# Substitutions in a minibinder against a bacterial pseudouridine synthase

The target, a bacterial pseudouridine synthase: MPRAIAFFKPFGVLSSFTHEEQSTRAAGAADASSAKRTLSEFGLPKGVYAAGRLDYDSEGLLILSDDGALIHRLTDPRYKLPKTYYVQVEGVPTEDALQRLRRGVTIKGYRTLPCRARVLSAEPDLPPRSKPITPHGPTAWLEIVLREGKKRQVRHMTAAVGLPTLRLVRVAIGPITLAGLAPGQWRDLSESELDSIIRYHSTMHSNLPSPATARRRKPNVKKSIRS

The starting minibinder, 81 residues long: NNFGGYTVEEFFDLLLEQLEWLQEIMGVEEATAADIMEAFDLDTEEELMDFFARMEGFDSADDLSEELQEMLKAFVEELKQ

The two are predicted to dock like this:
């Protein structure tokens, strides 16, 4: 049976077990980067690998596994597995800003895909961040759900609508959440959580075993397309 | 050839999945092509086809094989009601 764990990655931790995986530096600067914290200090089970990454200055759910097929299913963008973020922003979100986030914004020459975005009615139940946040005005919390993950994407998106990110926490990957975890803690995924990842609806890597099923979905699909 | 190309059936399933996602974002049970175009600021059918192609990782509908372009066009035509 594959093993997978949910880890609450704290702020200021690399999503790697060694600095070499994260380093892009000249040889003379390599020793300075060894001061950054890595996954190695959190007592994670041996033989697991991170399924994707969170930014050094981001927090929240990181899944690790010893199963390459499961890691692939979690990380390959063609599976479109939804990722839920709580993001504290500086500023006052307007409905116009939320609609721009939902429709997509241009970040570094890339137009982001449609996403869910809403303002949370109350501060989310998250542990305080180890490094304090110093806002310069009013703040708010957004929920953003992405089915893609470009480098620092949520941060770029909120900045593009005038709501710079102060804190970013990934709180879910599909149905898998941070429930029961404090920063730096981990748990095994339940059997139902594992099944949900394996069975997540995607035809490119689905268990579609039969050409008969595929033929029933031919282009003449007036019945299967609503409205 | 799952990573370099789709079968027509696989692509249709992906389009249905993307439609469901768009409907969830819009907060509706069903959306027409006009509904989607208004919600996502798309002015032409070509832009709508490009929009669906982008959700599957292509730059535009023109990057699809001719067979997949025909499927996408049929899919969009069905959304018009």
């Amino acid at each position: 049976m594959p093993r997978a764990i949910a880890f609450f990655k704290p702020f200021g931790v690399l999503s790697s077990f060694t600095h070499e995986e994260q380093s892009t530096r000249a040889a003379g600067a390599a020793d300075a980067s060894s001061a950054k914290r890595t996954l190695s200090e959190f007592g994670l089970p041996k033989g697991v690998y991170a399924a994707g990454r969170l930014d050094y200055d981001s927090e929240g759910l990181l899944i690790l596994s010893d199963d390459g097929a499961l890691i692939h299913r979690l990380t390959d963008p063609r599976y479109k597995l939804p990722k839920t973020y709580y993001v504290q922003v500086e500023g006052v979100p307007t409905e116009d800003a939320l609609q721009r986030l939902r429709r997509g914004v241009t970040i570094k020459g890339y137009r982001t895909l449609p996403c869910r975005a809403r303002v949370l009615s109350a501060e989310p139940d998250l542990p305080p961040r180890s490094k304090p946040i110093t806002p310069h005005g009013p703040t708010a919390w957004l929920e953003i759900v992405l089915r893609e993950g470009k480098k620092r994407q949520v941060r770029h998106m909120t900045a593009a609508v005038g709501l710079p990110t102060l804190r970013l926490v990934r709180v879910a990957i599909g149905p898998i959440t941070l429930a029961g975890l404090a920063p730096g803690q981990w748990r095994d995924l339940s059997e139902s959580e594992l099944d949900s990842i394996i069975r997540y609806h995607s035809t490119m890597h689905s268990n579609l075993p039969s050409p008969a099923t595929a033929r029933r979905r031919k282009p003449n699909v007036k019945k299967s397309i609503r409205s | 050839n799952n990573f370099g190309g789709y079968t027509v059936e696989e692509f249709f399933d992906l389009l249905l999945e993307q439609l469901e996602w768009l409907q969830e974002i819009m907060g509706v049970e069903e959306a027409t092509a006009a509904d989607i175009m208004e919600a996502f600021d798309l002015d032409t059918e070509e832009e709508l086809m490009d929009f669906f192609a982008r959700m599957e990782g292509f730059d535009s509908a023109d990057d699809l094989s001719e067979e997949l372009q025909e499927m996408l066009k049929a899919f969009v035509e069905e959304l018009k009601q």

The site centers on the target's P114, a loop residue flanked by R103, R111, R116 and R147. The starting binder covers this proline with W21, L22 and I25 from helix 1, F40 from helix 2, and F51 and M55 from helix 3.

All structures and outcomes here come from comparing computer predictions of the complex, with nothing measured. Each step modifies the best design so far, called the reference, and is judged against it. Substitutions always refer to the binder.

## Step 1: N2R/F75Y

Q: Neither loop residue N2 nor F75 in helix 4 touches the target consistently. What does N2R/F75Y do to the interaction?

A: Nothing notable; the predicted interaction holds, and the reference stays. In a shifted pose, R2 meets the target's R78 and Y75 grazes its V221. Repulsion between the arginines may offset the added contact.

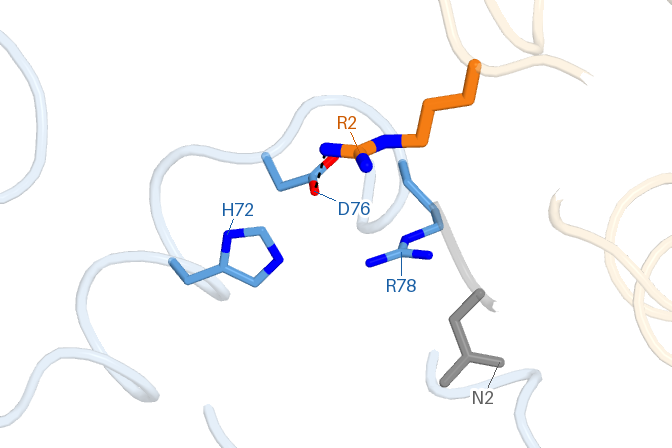
N2R, with the old side chain gray, the new one orange, and target residues H72, D76 and R78 blue. The close-ups each come from a single predicted structure, whose polar contacts are dashed; only those that persist from model to model count as bonds in the text.

## Step 2: Y6D

Q: Loop residue Y6 has no lasting target contact. Does Y6D improve complementarity?

A: No, predicted binding is about the same, so the reference stands. D6 finds no partner either. The binder shifts, and its D13 leaves the target's T203.

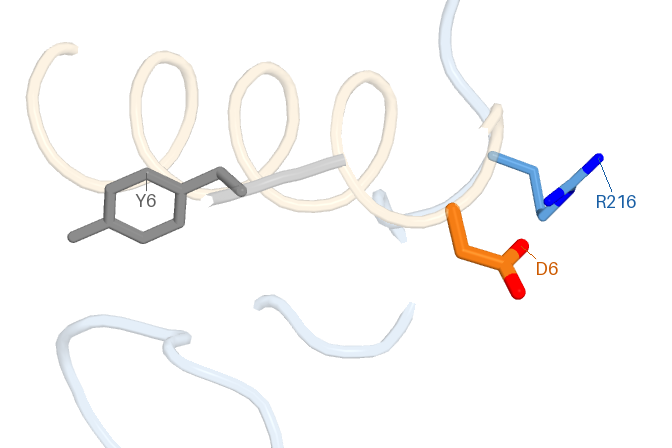
Y6D, shown with target residue R216.

## Step 3: E30P/F40I

Q: Loop residue E30 has no regular partner, while F40 rests against the target's R103 and P114. Should I prioritize E30P/F40I?

A: No, deprioritize it; predicted binding falls. The binder cannot be placed reliably. Isoleucine may cover P114 less well, or proline may strain the binder's loop, but the effects cannot be separated.

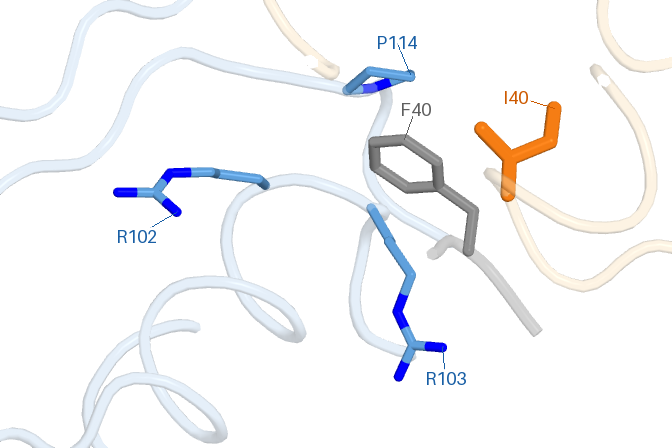
F40I, shown with target residues R102, R103 and P114.

## Step 4: A31E

Q: A31 sits in a loop without engaging the target. What does A31E do to the interaction?

A: It loosens the predicted interaction and is dropped. The pose becomes uncertain, so contacts offer no explanation. Perhaps the loop accommodates a larger, charged side chain poorly.

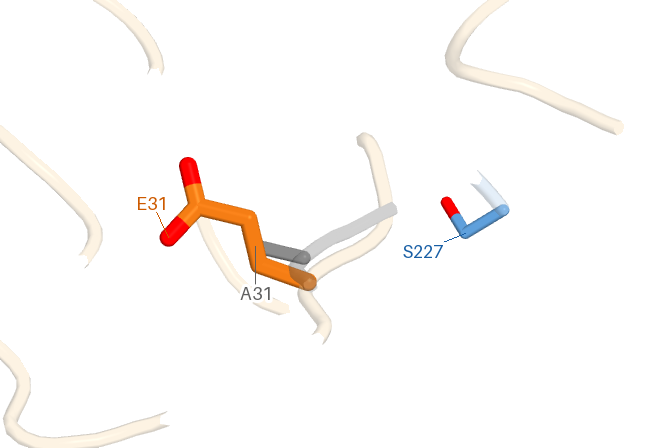
A31E, overlaid on the reference pose with target residue S227.

## Step 5: E30H

Q: E30, in the same loop, has no stable hold on the target. Does E30H improve complementarity?

A: No, modelled binding is essentially unchanged, as is the reference. H30 lies against the target's R226 and hydrogen-bonds to its backbone. As the pose shifts, binder L19 meets target I225 and binder D13 leaves target T203. Contacts near the target's chain end may be worth little.

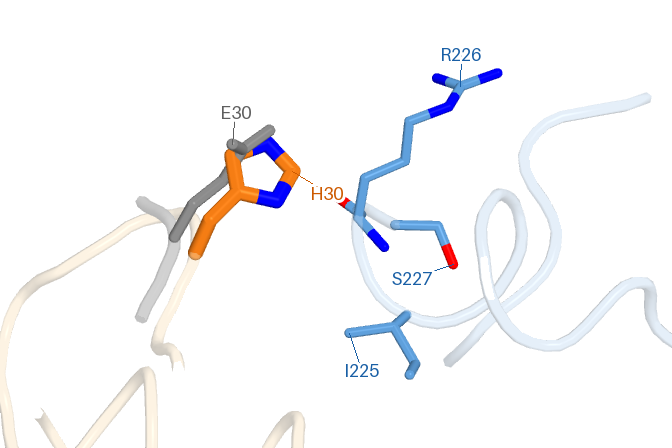
E30H, shown with target residues I225, R226 and S227.

## Step 6: L79F

Q: L79 in helix 4 makes no persistent target contact. Should I prioritize L79F?

A: No particular reason; predicted binding holds level, and the reference stays. F79 reaches the target's V221, while W21 and I25 pick up its C115 and R102, and D13 loses its T203. The extra packing brings no evident advantage.

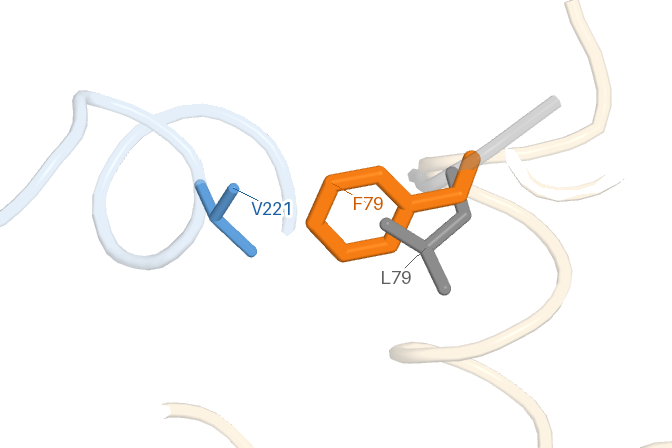
L79F, shown with target residue V221.

## Step 7: A39E

Q: A39 in helix 2 hydrogen-bonds through its backbone to the target's R103. What does A39E do to the interaction?

A: It tightens the predicted interaction and joins the reference. E39 keeps the backbone bond, the pose shifts, and D13 loses the target's T203. These contacts do not explain the gain, though negative charge may suit such an arginine-rich surface.

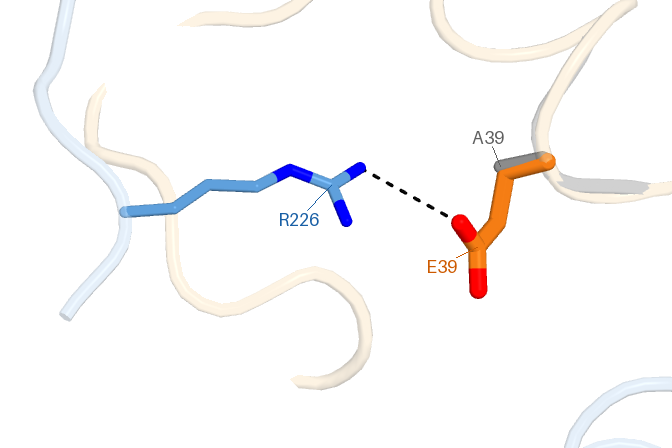
A39E, shown with target residue R226.

## Step 8: E30N/E56Q

Q: Loop residue E30 still lacks a partner, and E56 in helix 3 now only brushes the target's K80. Does E30N/E56Q improve complementarity?

A: No, computed binding is much the same, and neither is kept. Despite a shifted pose, N30 stays free and Q56 still brushes K80, suggesting that neither charge matters much here.

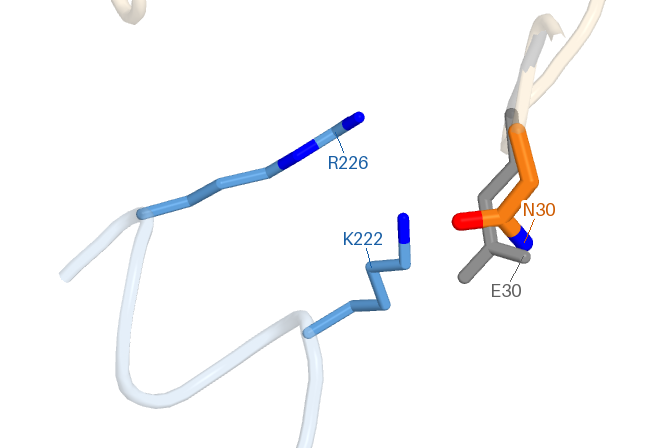
E30N, shown with target residues K222 and R226.

## Step 9: E17D

Q: In the reference, E17 in helix 1 lightly touches the target's R147, Y200 and H205. Should I prioritize E17D?

A: Yes, prioritize it; predicted binding rises, and the reference now carries E17D/A39E. D17 forms a salt bridge with R147, perhaps because the shorter side chain positions its carboxylate better. In the adjusted pose, F12 gains the target's K222, while E24 loses its salt bridge to target R116 and M55 its backbone bond to target K80.

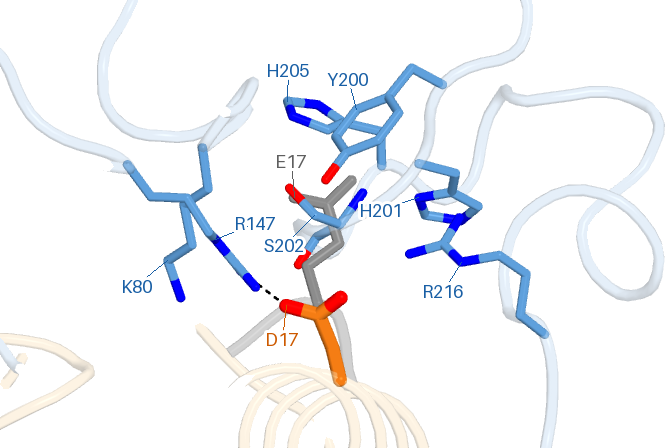
E17D, shown with target residues including R147, Y200 and H205.

## Step 10: I25F

Q: I25 in helix 1 nestles against the target's P114, C115 and R116. What does I25F do to the interaction?

A: It greatly loosens the predicted interaction, so I25 stays. No dependable pose emerges. The rigid aromatic ring is probably too bulky for the space isoleucine fills.

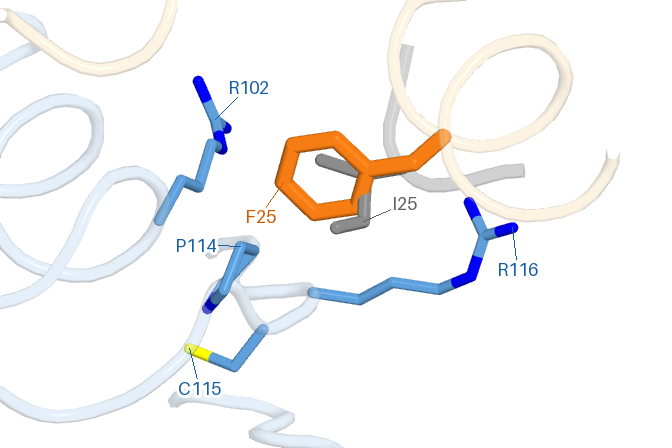
I25F, shown with target residues R102, P114, C115 and R116.

## Step 11: W21D/D41Y

Q: W21 in helix 1 hydrogen-bonds to the target's P114 backbone and lies against its V145 and R147. Loop residue D41 forms a salt bridge with target R103. Does W21D/D41Y improve complementarity?

A: No, predicted binding worsens sharply, and both are discarded. The binder's placement is unclear. Aspartate cannot supply tryptophan's broad surface or hydrogen-bond donor, and tyrosine lacks D41's charge, so either or both could be responsible.

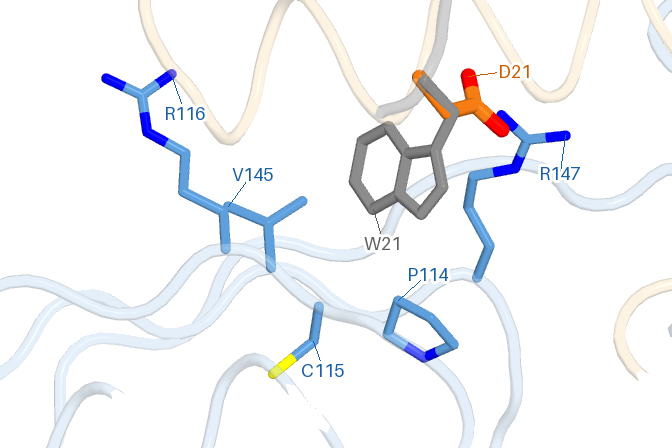
W21D, overlaid on the reference pose with target residues including P114, V145 and R147.

## Step 12: Q23N

Q: Q23 in helix 1 has no consistent target partner. Should I prioritize Q23N?

A: No particular reason; expected binding is about equal, and the reference stands. The pose moves, but the shorter amide also stays out of the interface, which may explain the tolerance.

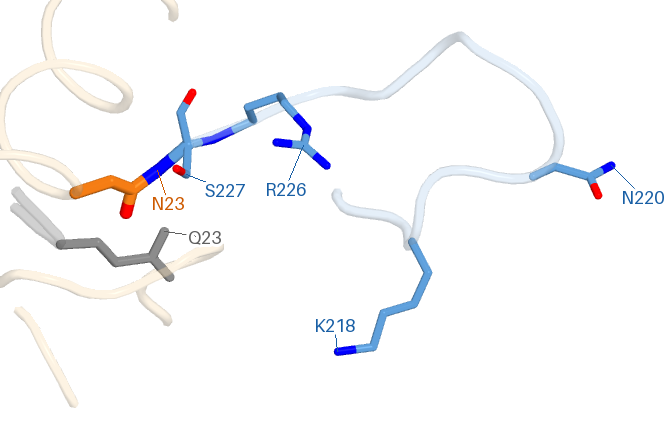
Q23N, shown with target residues K218, N220, R226 and S227.

## Step 13: F40R/D41E

Q: F40 in helix 2 covers the target's R103 and P114, and neighboring D41 pairs with that arginine. What does F40R/D41E do to the interaction?

A: It loosens the modelled interaction severely and is set aside. The new contacts cannot be read with confidence. R40 may be repelled by the target's arginines, and the longer E41 may misalign the salt bridge; neither is tested alone.

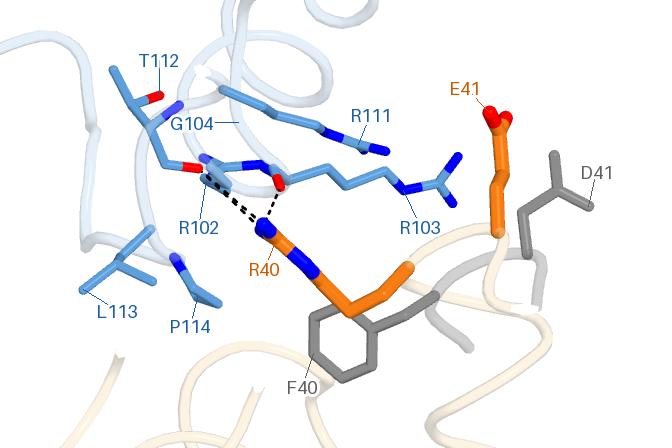
F40R/D41E, shown with target residues including R103, R111 and P114.

## Step 14: M55V

Q: M55 in helix 3 leans on the target's P114. Does M55V improve complementarity?

A: No, predicted binding worsens, so M55 stays. V55 still touches P114, and its backbone bonds to target K80. The pose shifts: E24 and I25 gain the target's R116 and R102, but F12 loses its V221 and K222. Short, branched valine may reach the proline only from a less favorable position.

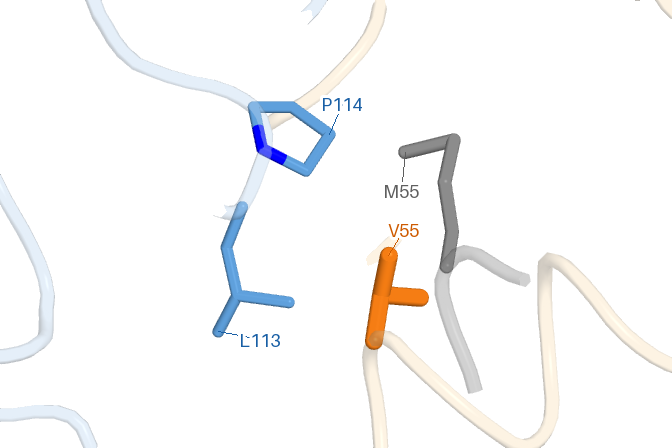
M55V, shown with target residues L113 and P114.

## Step 15: Y6D/F51L

Q: Loop residue Y6 makes no sustained contact, while F51 in helix 3 sits against the target's P114. Should I prioritize Y6D/F51L?

A: Yes, prioritize it; predicted binding rises greatly, and both enter the reference. D6 stays free and L51 keeps the P114 contact. In the shifted pose, R54 bonds to the target's R111 backbone and meets its L113, while F12 loses target K222. Smaller leucine may let helix 3 settle better. Y6D alone did little in step 2, which points toward F51L, although that was on a different reference.

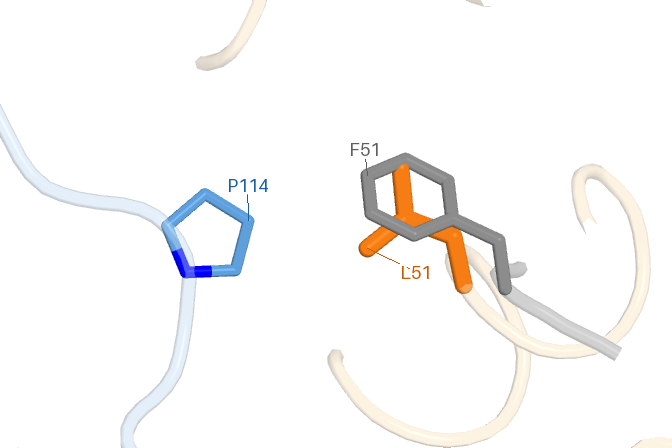
F51L, shown with target residue P114.

## The resulting design: Y6D/E17D/A39E/F51L

The best design overall: NNFGGDTVEEFFDLLLDQLEWLQEIMGVEEATAADIMEEFDLDTEEELMDLFARMEGFDSADDLSEELQEMLKAFVEELKQ

It is predicted to bind far better than the start, and its interface is modelled with confidence.

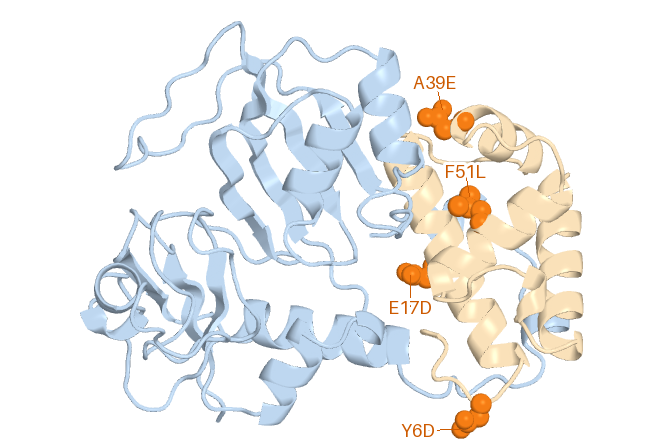
The final complex, with the target pale blue, the binder pale orange and the Y6D/E17D/A39E/F51L side chains as orange spheres.

## What this target wants

The predictions favor a closely fitted hydrophobic cluster around the target's P114, built from binder residues W21, L22, I25, F40, L51 and M55. Shape seems to matter: isoleucine beats phenylalanine at 25, methionine beats valine at 55, and leucine probably beats phenylalanine at 51. Aromatic W21 and F40 look worth keeping, though each was replaced only alongside another substitution.

Around that core, the predictions favor acidic binder residues facing basic target ones: D17 with R147, and E39 and D41 near R103. The binder's R54 adds hydrogen bonds to the target's backbone at R111 and T112.

They argue against aromatic bulk at binder position 25, glutamate at 31 and, less certainly, positive charge at 40. Extra contacts with the target's C-terminal stretch from positions 30, 75 or 79 bring no clear predicted gain, so the fit around the proline and its neighboring arginines comes first.